Biochemist: The target is a GNAT family acetyltransferase from Betaproteobacteria: MSTTPVLLLRPARAGDIDALAALSGELGYPCDPARFAARCATLLAAPEQHFVGVVEDNGAVCGWIHAFVLTLLEADPTVEIGGLVIGADWRGQGLGAMLLDAGEQWARQRGIASVSLRSAEHRHDAHRFYQRQGYQHVKNQLMLRKTL

The starting minibinder is: MKKIEKQVKEQFKGAEIIKIEPKKDIDGEVTFYRVTFISDEDFYLVSANDKNGKKKVKFTKEGIAVVPNL

Predicted complex (target, then binder):
Amino acid sequence: MSTTPVLLLRPARAGDIDALAALSGELGYPCDPARFAARCATLLAAPEQHFVGVVEDNGAVCGWIHAFVLTLLEADPTVEIGGLVIGADWRGQGLGAMLLDAGEQWARQRGIASVSLRSAEHRHDAHRFYQRQGYQHVKNQLMLRKTL
Amino acid sequence: MKKIEKQVKEQFKGAEIIKIEPKKDIDGEVTFYRVTFISDEDFYLVSANDKNGKKKVKFTKEGIAVVPNL
Repeated sequence: MSTTPVLLLRPARAGDIDALAALSGELGYPCDPARFAARCATLLAAPEQHFVGVVEDNGAVCGWIHAFVLTLLEADPTVEIGGLVIGADWRGQGLGAMLLDAGEQWARQRGIASVSLRSAEHRHDAHRFYQRQGYQHVKNQLMLRKTL
Repeated sequence: MKKIEKQVKEQFKGAEIIKIEPKKDIDGEVTFYRVTFISDEDFYLVSANDKNGKKKVKFTKEGIAVVPNL
């Protein structure tokens, strides 16, 4: 069925936290709701460094994006996409591109010239999505971790 | 364009359209329209322009809607 909905794109609010947690859990990122809420509250309290955007369909939050300023000593600052989640019932409708546009506008408003992300090597669908949005593969990196 | 304006105004009562921007993918295909508008309803718009590292969050009547190109 072909439809042309009108969606509202806005910054997340504290009232969205439960919906954001549910979307994360639904799509394979389950976490303790209280800990998720605490992390989200921390991000919302630092709007100069973090953007959490949501898209609504008739008041129902159906996706979110997290973008943040990555500040490095050896390079100009960039905005990095930390997460981009679309609810299962809304996939295939271009909502990911809409949220990504919002993150990119947030970067422009801050005077930052580039937006980047990291994606696991095996996530071919994500790679194709970003490449269709004009993102280019620039390098491979090892992620090395030590627990302290 | 007039069709997009009508859709936005139907969903956001009293909307006054400021700008309609087609957004294209790498192939040049329009995937959605970004619509900036003013409405009687209050919206949330984030402004990140603070010289001293402090940010003020503004509540405005301006909204940003997207209209998918199906």

Structural biologist: All structures and outcomes here are computed predictions, not measurements, and real binding may differ.

Biochemist: Binder Ile26, in a loop, and Val66, in strand 5, have no assignable contacts because the starting design cannot be placed reliably. Is p.Ile26Ala/p.Val66Tyr positive, negative or null for affinity?

Structural biologist: Strongly positive, as predicted, and it becomes the current lead. Tyr66 pairs its backbone with target Leu7, rests against Leu9, Val55, Met98 and Asp101, and hydrogen-bonds to Asp101 and the backbones of Met98 and Ala102. Ala26 meets target Arg132 and shares a backbone hydrogen bond with it. A large ring with a polar tip plausibly anchors the strand, though the mutations' effects aren't separated.

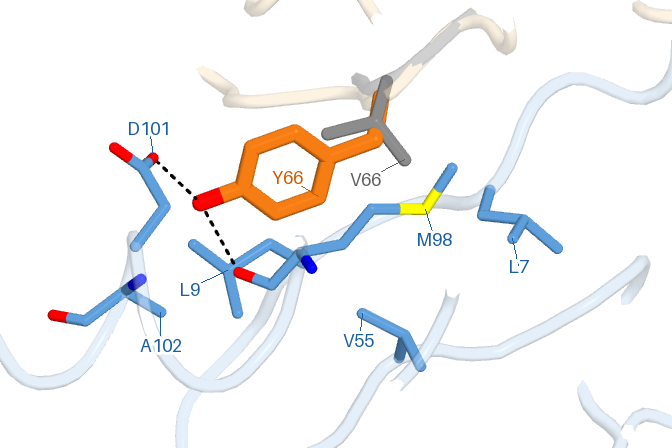
The p.Val66Tyr site, with the old side chain gray, the new one orange, and target residues including Leu9, Met98 and Asp101 blue. Throughout, dashed lines are the polar contacts of just the one model drawn; a bond that most other predictions lack is treated as absent in the text.

Biochemist: Binder loop residue Asp25 grazes target Arg132, while Tyr66 lies between the target's strand and helix. How would you characterise p.Asp25Ser/p.Tyr66Glu?

Structural biologist: Very unfavourable for predicted binding, with no dependable placement. Glutamate would sacrifice the ring and bring negative charge near target Asp101.

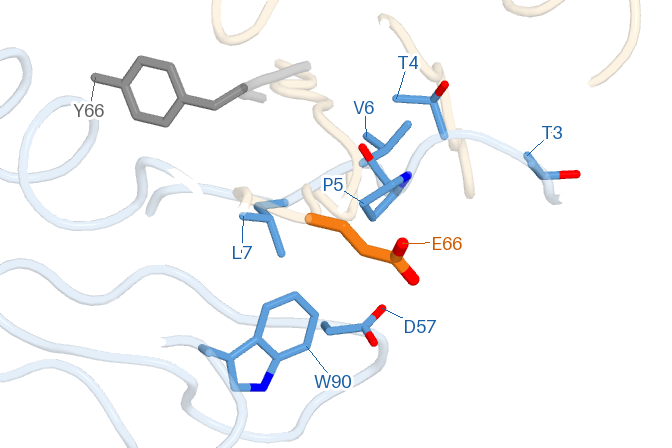
The p.Tyr66Glu mutation overlaid on the earlier pose, with target Thr3 to Leu7, Asp57 and Trp90.

Biochemist: In strand 3, binder Asn49 hydrogen-bonds to target Asp57. Is p.Asn49Arg/p.Tyr66His, which also replaces that tyrosine, a weaker or stronger partner?

Structural biologist: Much weaker, the prediction suggests, and no clear complex forms. Histidine may be too short and polar to reproduce tyrosine's contacts, although the arginine could also be responsible.

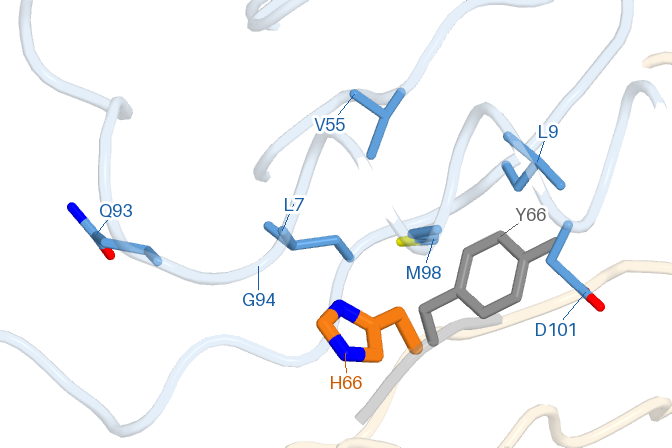
The p.Tyr66His site, with target residues including Leu9, Val55, Met98 and Asp101.

Biochemist: Binder Ala48, in strand 3, touches target Pro5, and Ile64, in strand 5, pairs with and leans on target Leu9. Does p.Ala48Thr/p.Ile64Tyr enhance binding?

Structural biologist: No, modelled binding falls sharply and the docking becomes uncertain. Both side chains grow, so crowding along the paired strands is possible.

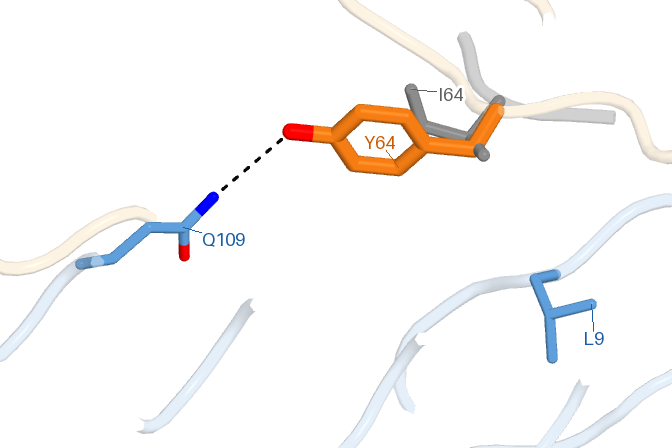
The p.Ile64Tyr site, with target Leu9 and Gln109.

Biochemist: Binder Arg34, in strand 2, forms a salt bridge with target Asp101 and touches Gln105. Binder Lys55, in strand 4, meets target Asn58. How do you classify p.Arg34Tyr/p.Lys55Trp?

Structural biologist: Severely affinity-reducing in the prediction, without a trustworthy arrangement. Tyrosine cannot keep the salt bridge, and tryptophan may fit poorly at a polar contact.

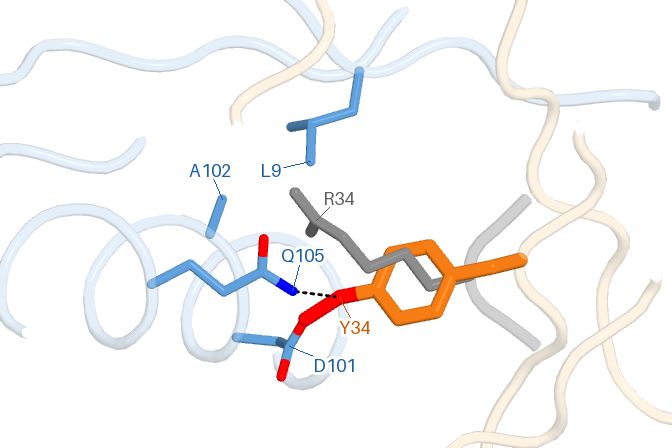
The p.Arg34Tyr site, with target Leu9, Asp101, Ala102 and Gln105.

Biochemist: Binder Gln7, in helix 1, brushes target Thr4, and Val67, in strand 5, sits against target Val6. How do you rate p.Gln7Leu/p.Val67Ile?

Structural biologist: Positive for predicted affinity, so both join the current lead. Binder Leu7 now rests on Thr4 and Ile67 keeps the Val6 contact, perhaps offering more nonpolar surface. The binder also shifts. Its Gln11 trades a hydrogen bond to target Thr4 for one to Asn58, its Phe12 moves from target Val6 to Leu8, its Asp25 settles against target Arg132, and its Ser47 loses a hydrogen bond to target Asp57.

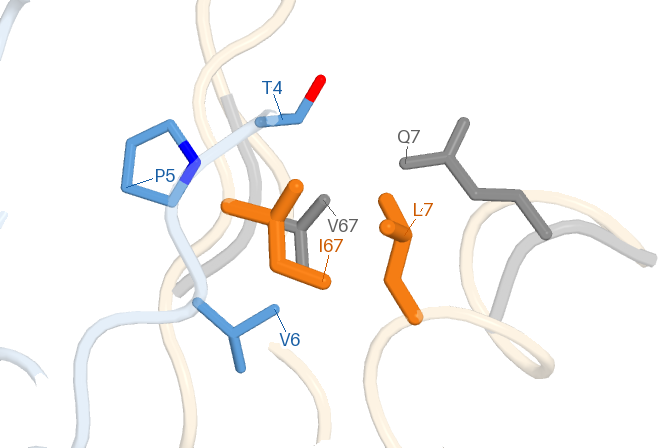
The p.Gln7Leu/p.Val67Ile sites, with target Thr4, Pro5 and Val6.

Biochemist: Binder Ile64 and Tyr66 both lie against target Leu9. What is the effect of p.Ile64Val/p.Tyr66Gln?

Structural biologist: Highly unfavourable: expected binding suffers and no convincing pose remains. Both replacements could still pair through their backbones, which suggests that side-chain packing matters too.

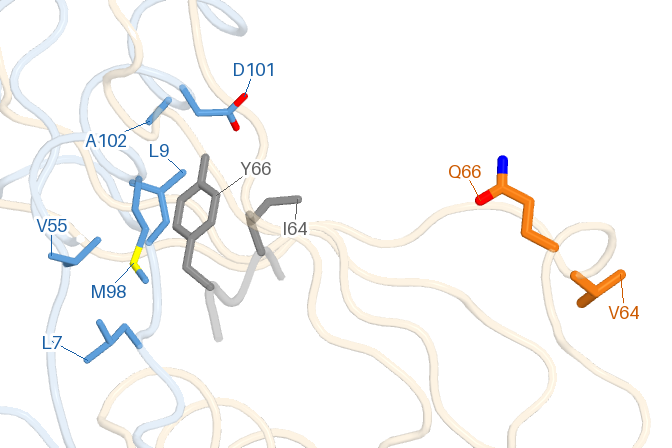
The p.Ile64Val/p.Tyr66Gln variant overlaid on the earlier pose, with target residues including Leu7, Leu9 and Met98.

Biochemist: Binder Ala26 bonds to the backbone of target Arg132, while Phe43, in strand 3, has no consistent target contact. Is p.Ala26Ile/p.Phe43Leu weaker or stronger?

Structural biologist: Stronger, by prediction, and it becomes the current lead. The restored Ile26 keeps alanine's contacts, so alanine is not required there. Leu43 only skims target Leu8. Binder Asp25 now forms a salt bridge with Arg132, and binder Tyr44 gains contact with target Arg10 and Pro11. These indirect changes may explain the gain.

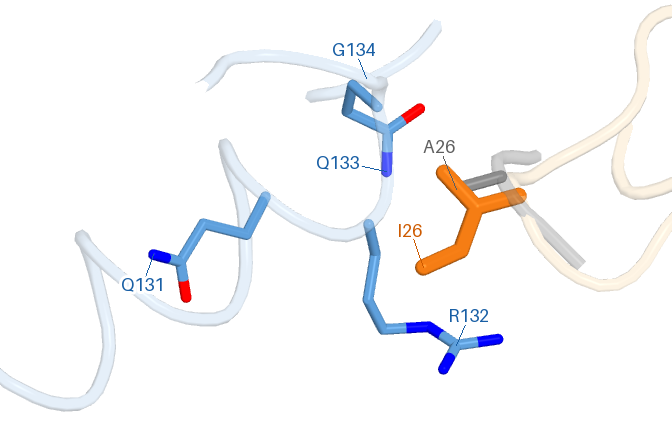
The p.Ala26Ile site, with target Gln131, Arg132, Gln133 and Gly134.

Biochemist: In strand 2, binder Phe32 covers Ala97, Met98 and Asp101 on the target helix, and Phe37 touches target Leu8. Does p.Phe32Trp/p.Phe37Ile improve binding?

Structural biologist: No, computed binding drops steeply, leaving the binder's position unresolved. Tryptophan may be too bulky against the helix, or isoleucine too short to reach Leu8.

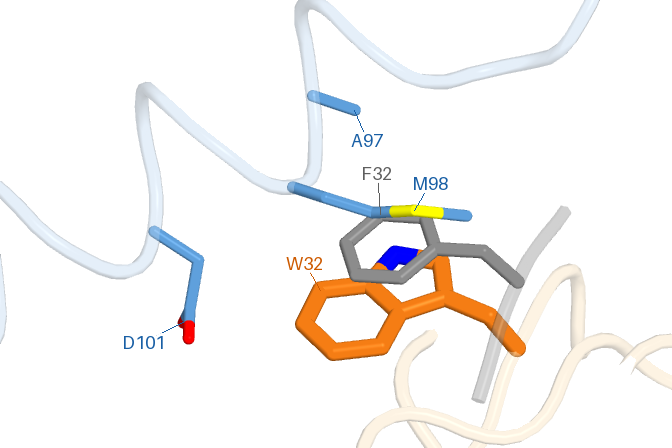
The p.Phe32Trp site, with target Ala97, Met98 and Asp101.

Biochemist: Binder Leu7 contacts target Thr4, and binder Arg34 still bridges to target Asp101. Which class does p.Leu7Met/p.Arg34His fall into?

Structural biologist: Predicted to be strongly affinity-reducing, with no reliable interface. Histidine is shorter than arginine and mostly uncharged, so a lost salt bridge is again a plausible cause.

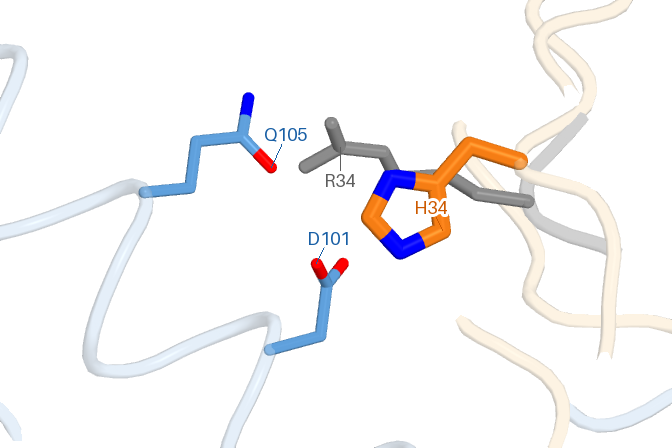
The p.Arg34His mutation overlaid on the earlier pose, with target Asp101 and Gln105.

Biochemist: With binder Phe32 on the target helix and Ile64 paired with target Leu9, what rating does p.Phe32Asp/p.Ile64Pro get?

Structural biologist: Very negative for expected affinity, and no credible complex emerges. Proline lacks the amide hydrogen used in strand pairing, while aspartate would put a like charge beside target Asp101.

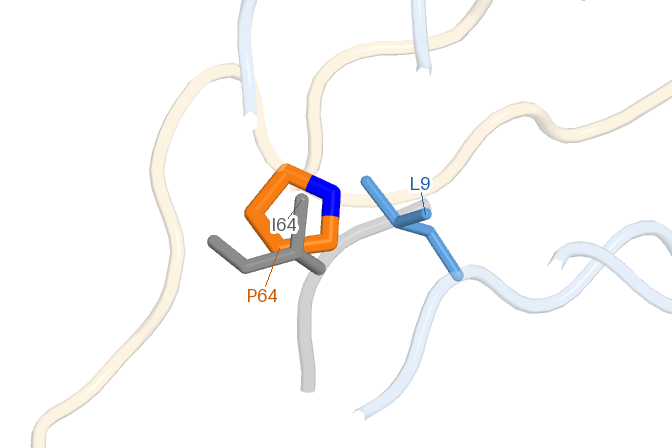
The p.Ile64Pro site, with target Leu9.

Biochemist: Binder Gln11, in helix 1, touches target Val6 and hydrogen-bonds to Asn58. How would you describe p.Gln11His/p.Phe32Pro, which also replaces the ring on target Ala97?

Structural biologist: Very unfavourable as modelled, with the placement in doubt. Proline removes that ring and may distort strand 2, and histidine may miss the bond to Asn58.

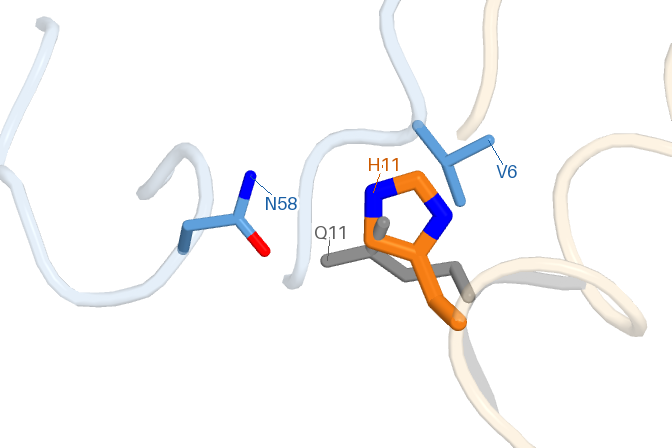
The p.Gln11His mutation overlaid on the earlier pose, with target Val6 and Asn58.

Biochemist: Binder Tyr66 reaches target Met98, Asp101 and Ala102, and Ile67 meets target Val6. Does p.Tyr66Val/p.Ile67Val make a weaker or stronger partner?

Structural biologist: Far weaker, it appears from the prediction, with no settled pose. An earlier lead docks with Val67, so losing the tyrosine is the likelier cause.

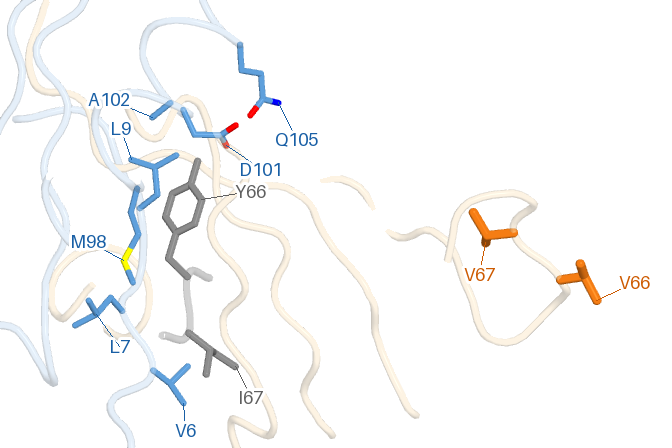
The p.Tyr66Val/p.Ile67Val variant overlaid on the earlier pose, with target residues including Val6, Leu9 and Asp101.

Biochemist: Binder Leu7 rests on target Thr4, and Tyr44, in strand 3, spans target Leu8, Arg10 and Pro11. Does p.Leu7Gln/p.Tyr44Ile enhance binding?

Structural biologist: No, it reduces predicted binding, though the complex holds. Gln7 hydrogen-bonds to the Thr4 backbone and binder Tyr66 regains target Val55, but Ile44 reaches only Arg10. The new contacts may not repay the lost packing.

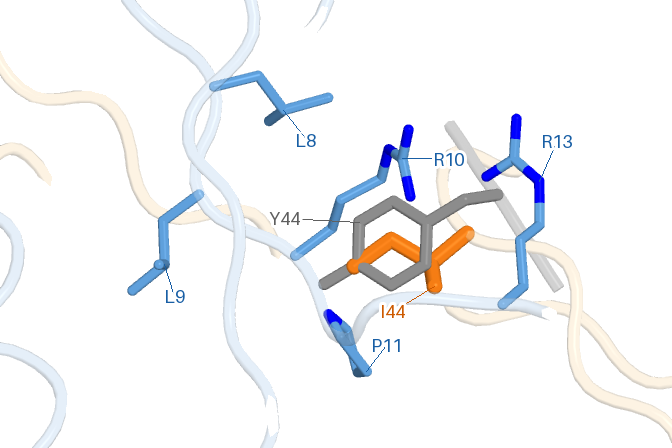
The p.Tyr44Ile site, with target residues including Leu8, Arg10 and Pro11.

Biochemist: In the binder's loops, Ile26 contacts target Arg132 and Leu70 touches target Thr4. How do you classify p.Ile26His/p.Leu70Gln?

Structural biologist: About neutral for computed affinity, so the current lead stays. His26 keeps the Arg132 contacts and adds target Gly134, while Gln70 still touches Thr4 and adds a hydrogen bond to it. Position 26 bonds through its backbone, which probably explains its tolerance.

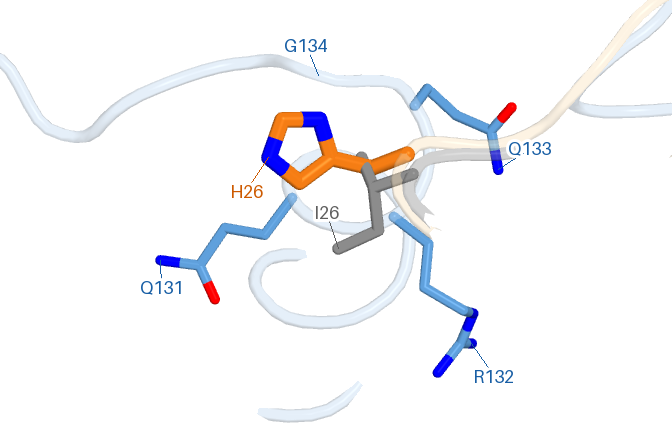
The p.Ile26His site, with target Gln131 to Gly134.

Biochemist: Binder Tyr66 hydrogen-bonds to target Met98, Asp101 and Ala102, and Leu70 lies on target Thr4. How do you rate p.Tyr66Phe/p.Leu70Asn?

Structural biologist: Strongly negative for predicted affinity. The binder shifts, and neither new residue keeps a stable target contact. Binder Gln11, Phe37 and Pro68 lose their contacts with target Asn58, Leu8 and Thr4, respectively. Since position 70 accommodates polar glutamine, the missing tyrosine hydroxyl is the main suspect, though it isn't isolated.

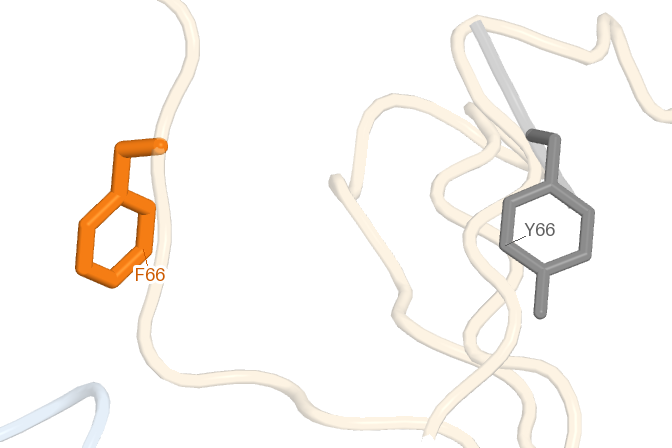
The p.Tyr66Phe site, with the earlier binder overlaid on the new pose and no target residue close enough to draw.

Biochemist: Which design comes out best overall?

Structural biologist: The one carrying p.Gln7Leu/p.Phe43Leu/p.Val66Tyr/p.Val67Ile, predicted to bind far better than the start: MKKIEKLVKEQFKGAEIIKIEPKKDIDGEVTFYRVTFISDEDLYLVSANDKNGKKKVKFTKEGIAYIPNL

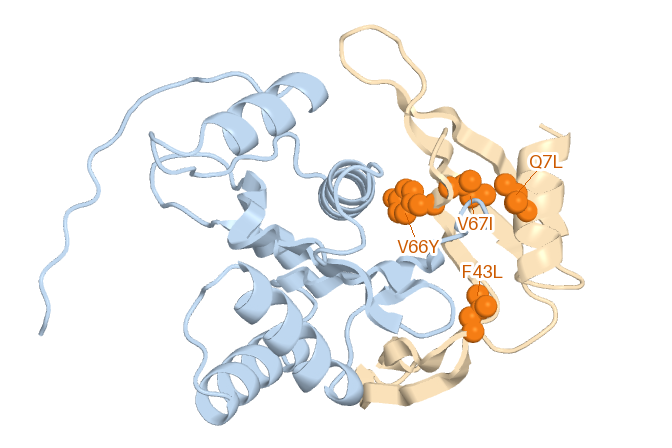
The whole final complex, with the target pale blue, the binder pale orange, and side chains that differ from the start as orange spheres.

Biochemist: What does this target want from a binder?

Structural biologist: The predictions favour a strand that pairs with target Leu7 and Leu9 through binder positions 66 and 64, with isoleucine at 64 and tyrosine at 66 supplying both a ring and a hydroxyl. Against the target helix, they favour phenylalanine at binder position 32 and arginine at 34, which joins binder Lys23 in salt bridges to target Asp101.

Binder aromatics at 12, 37 and 44 cover target Leu8, while nonpolar residues at 7 and 67 suit target Thr4 and Val6. Binder Asp25 and Asp27 complement target Arg132, and binder positions 26 and 70 appear to allow variety.

Because the mutations come in pairs, each preference is an inference. Still, the predictions argue against replacing binder Tyr66, removing the positive charge at 34, shrinking the aromatic side chains, adding bulk or proline at 32 or 64, or placing acidic residues beside target Asp101.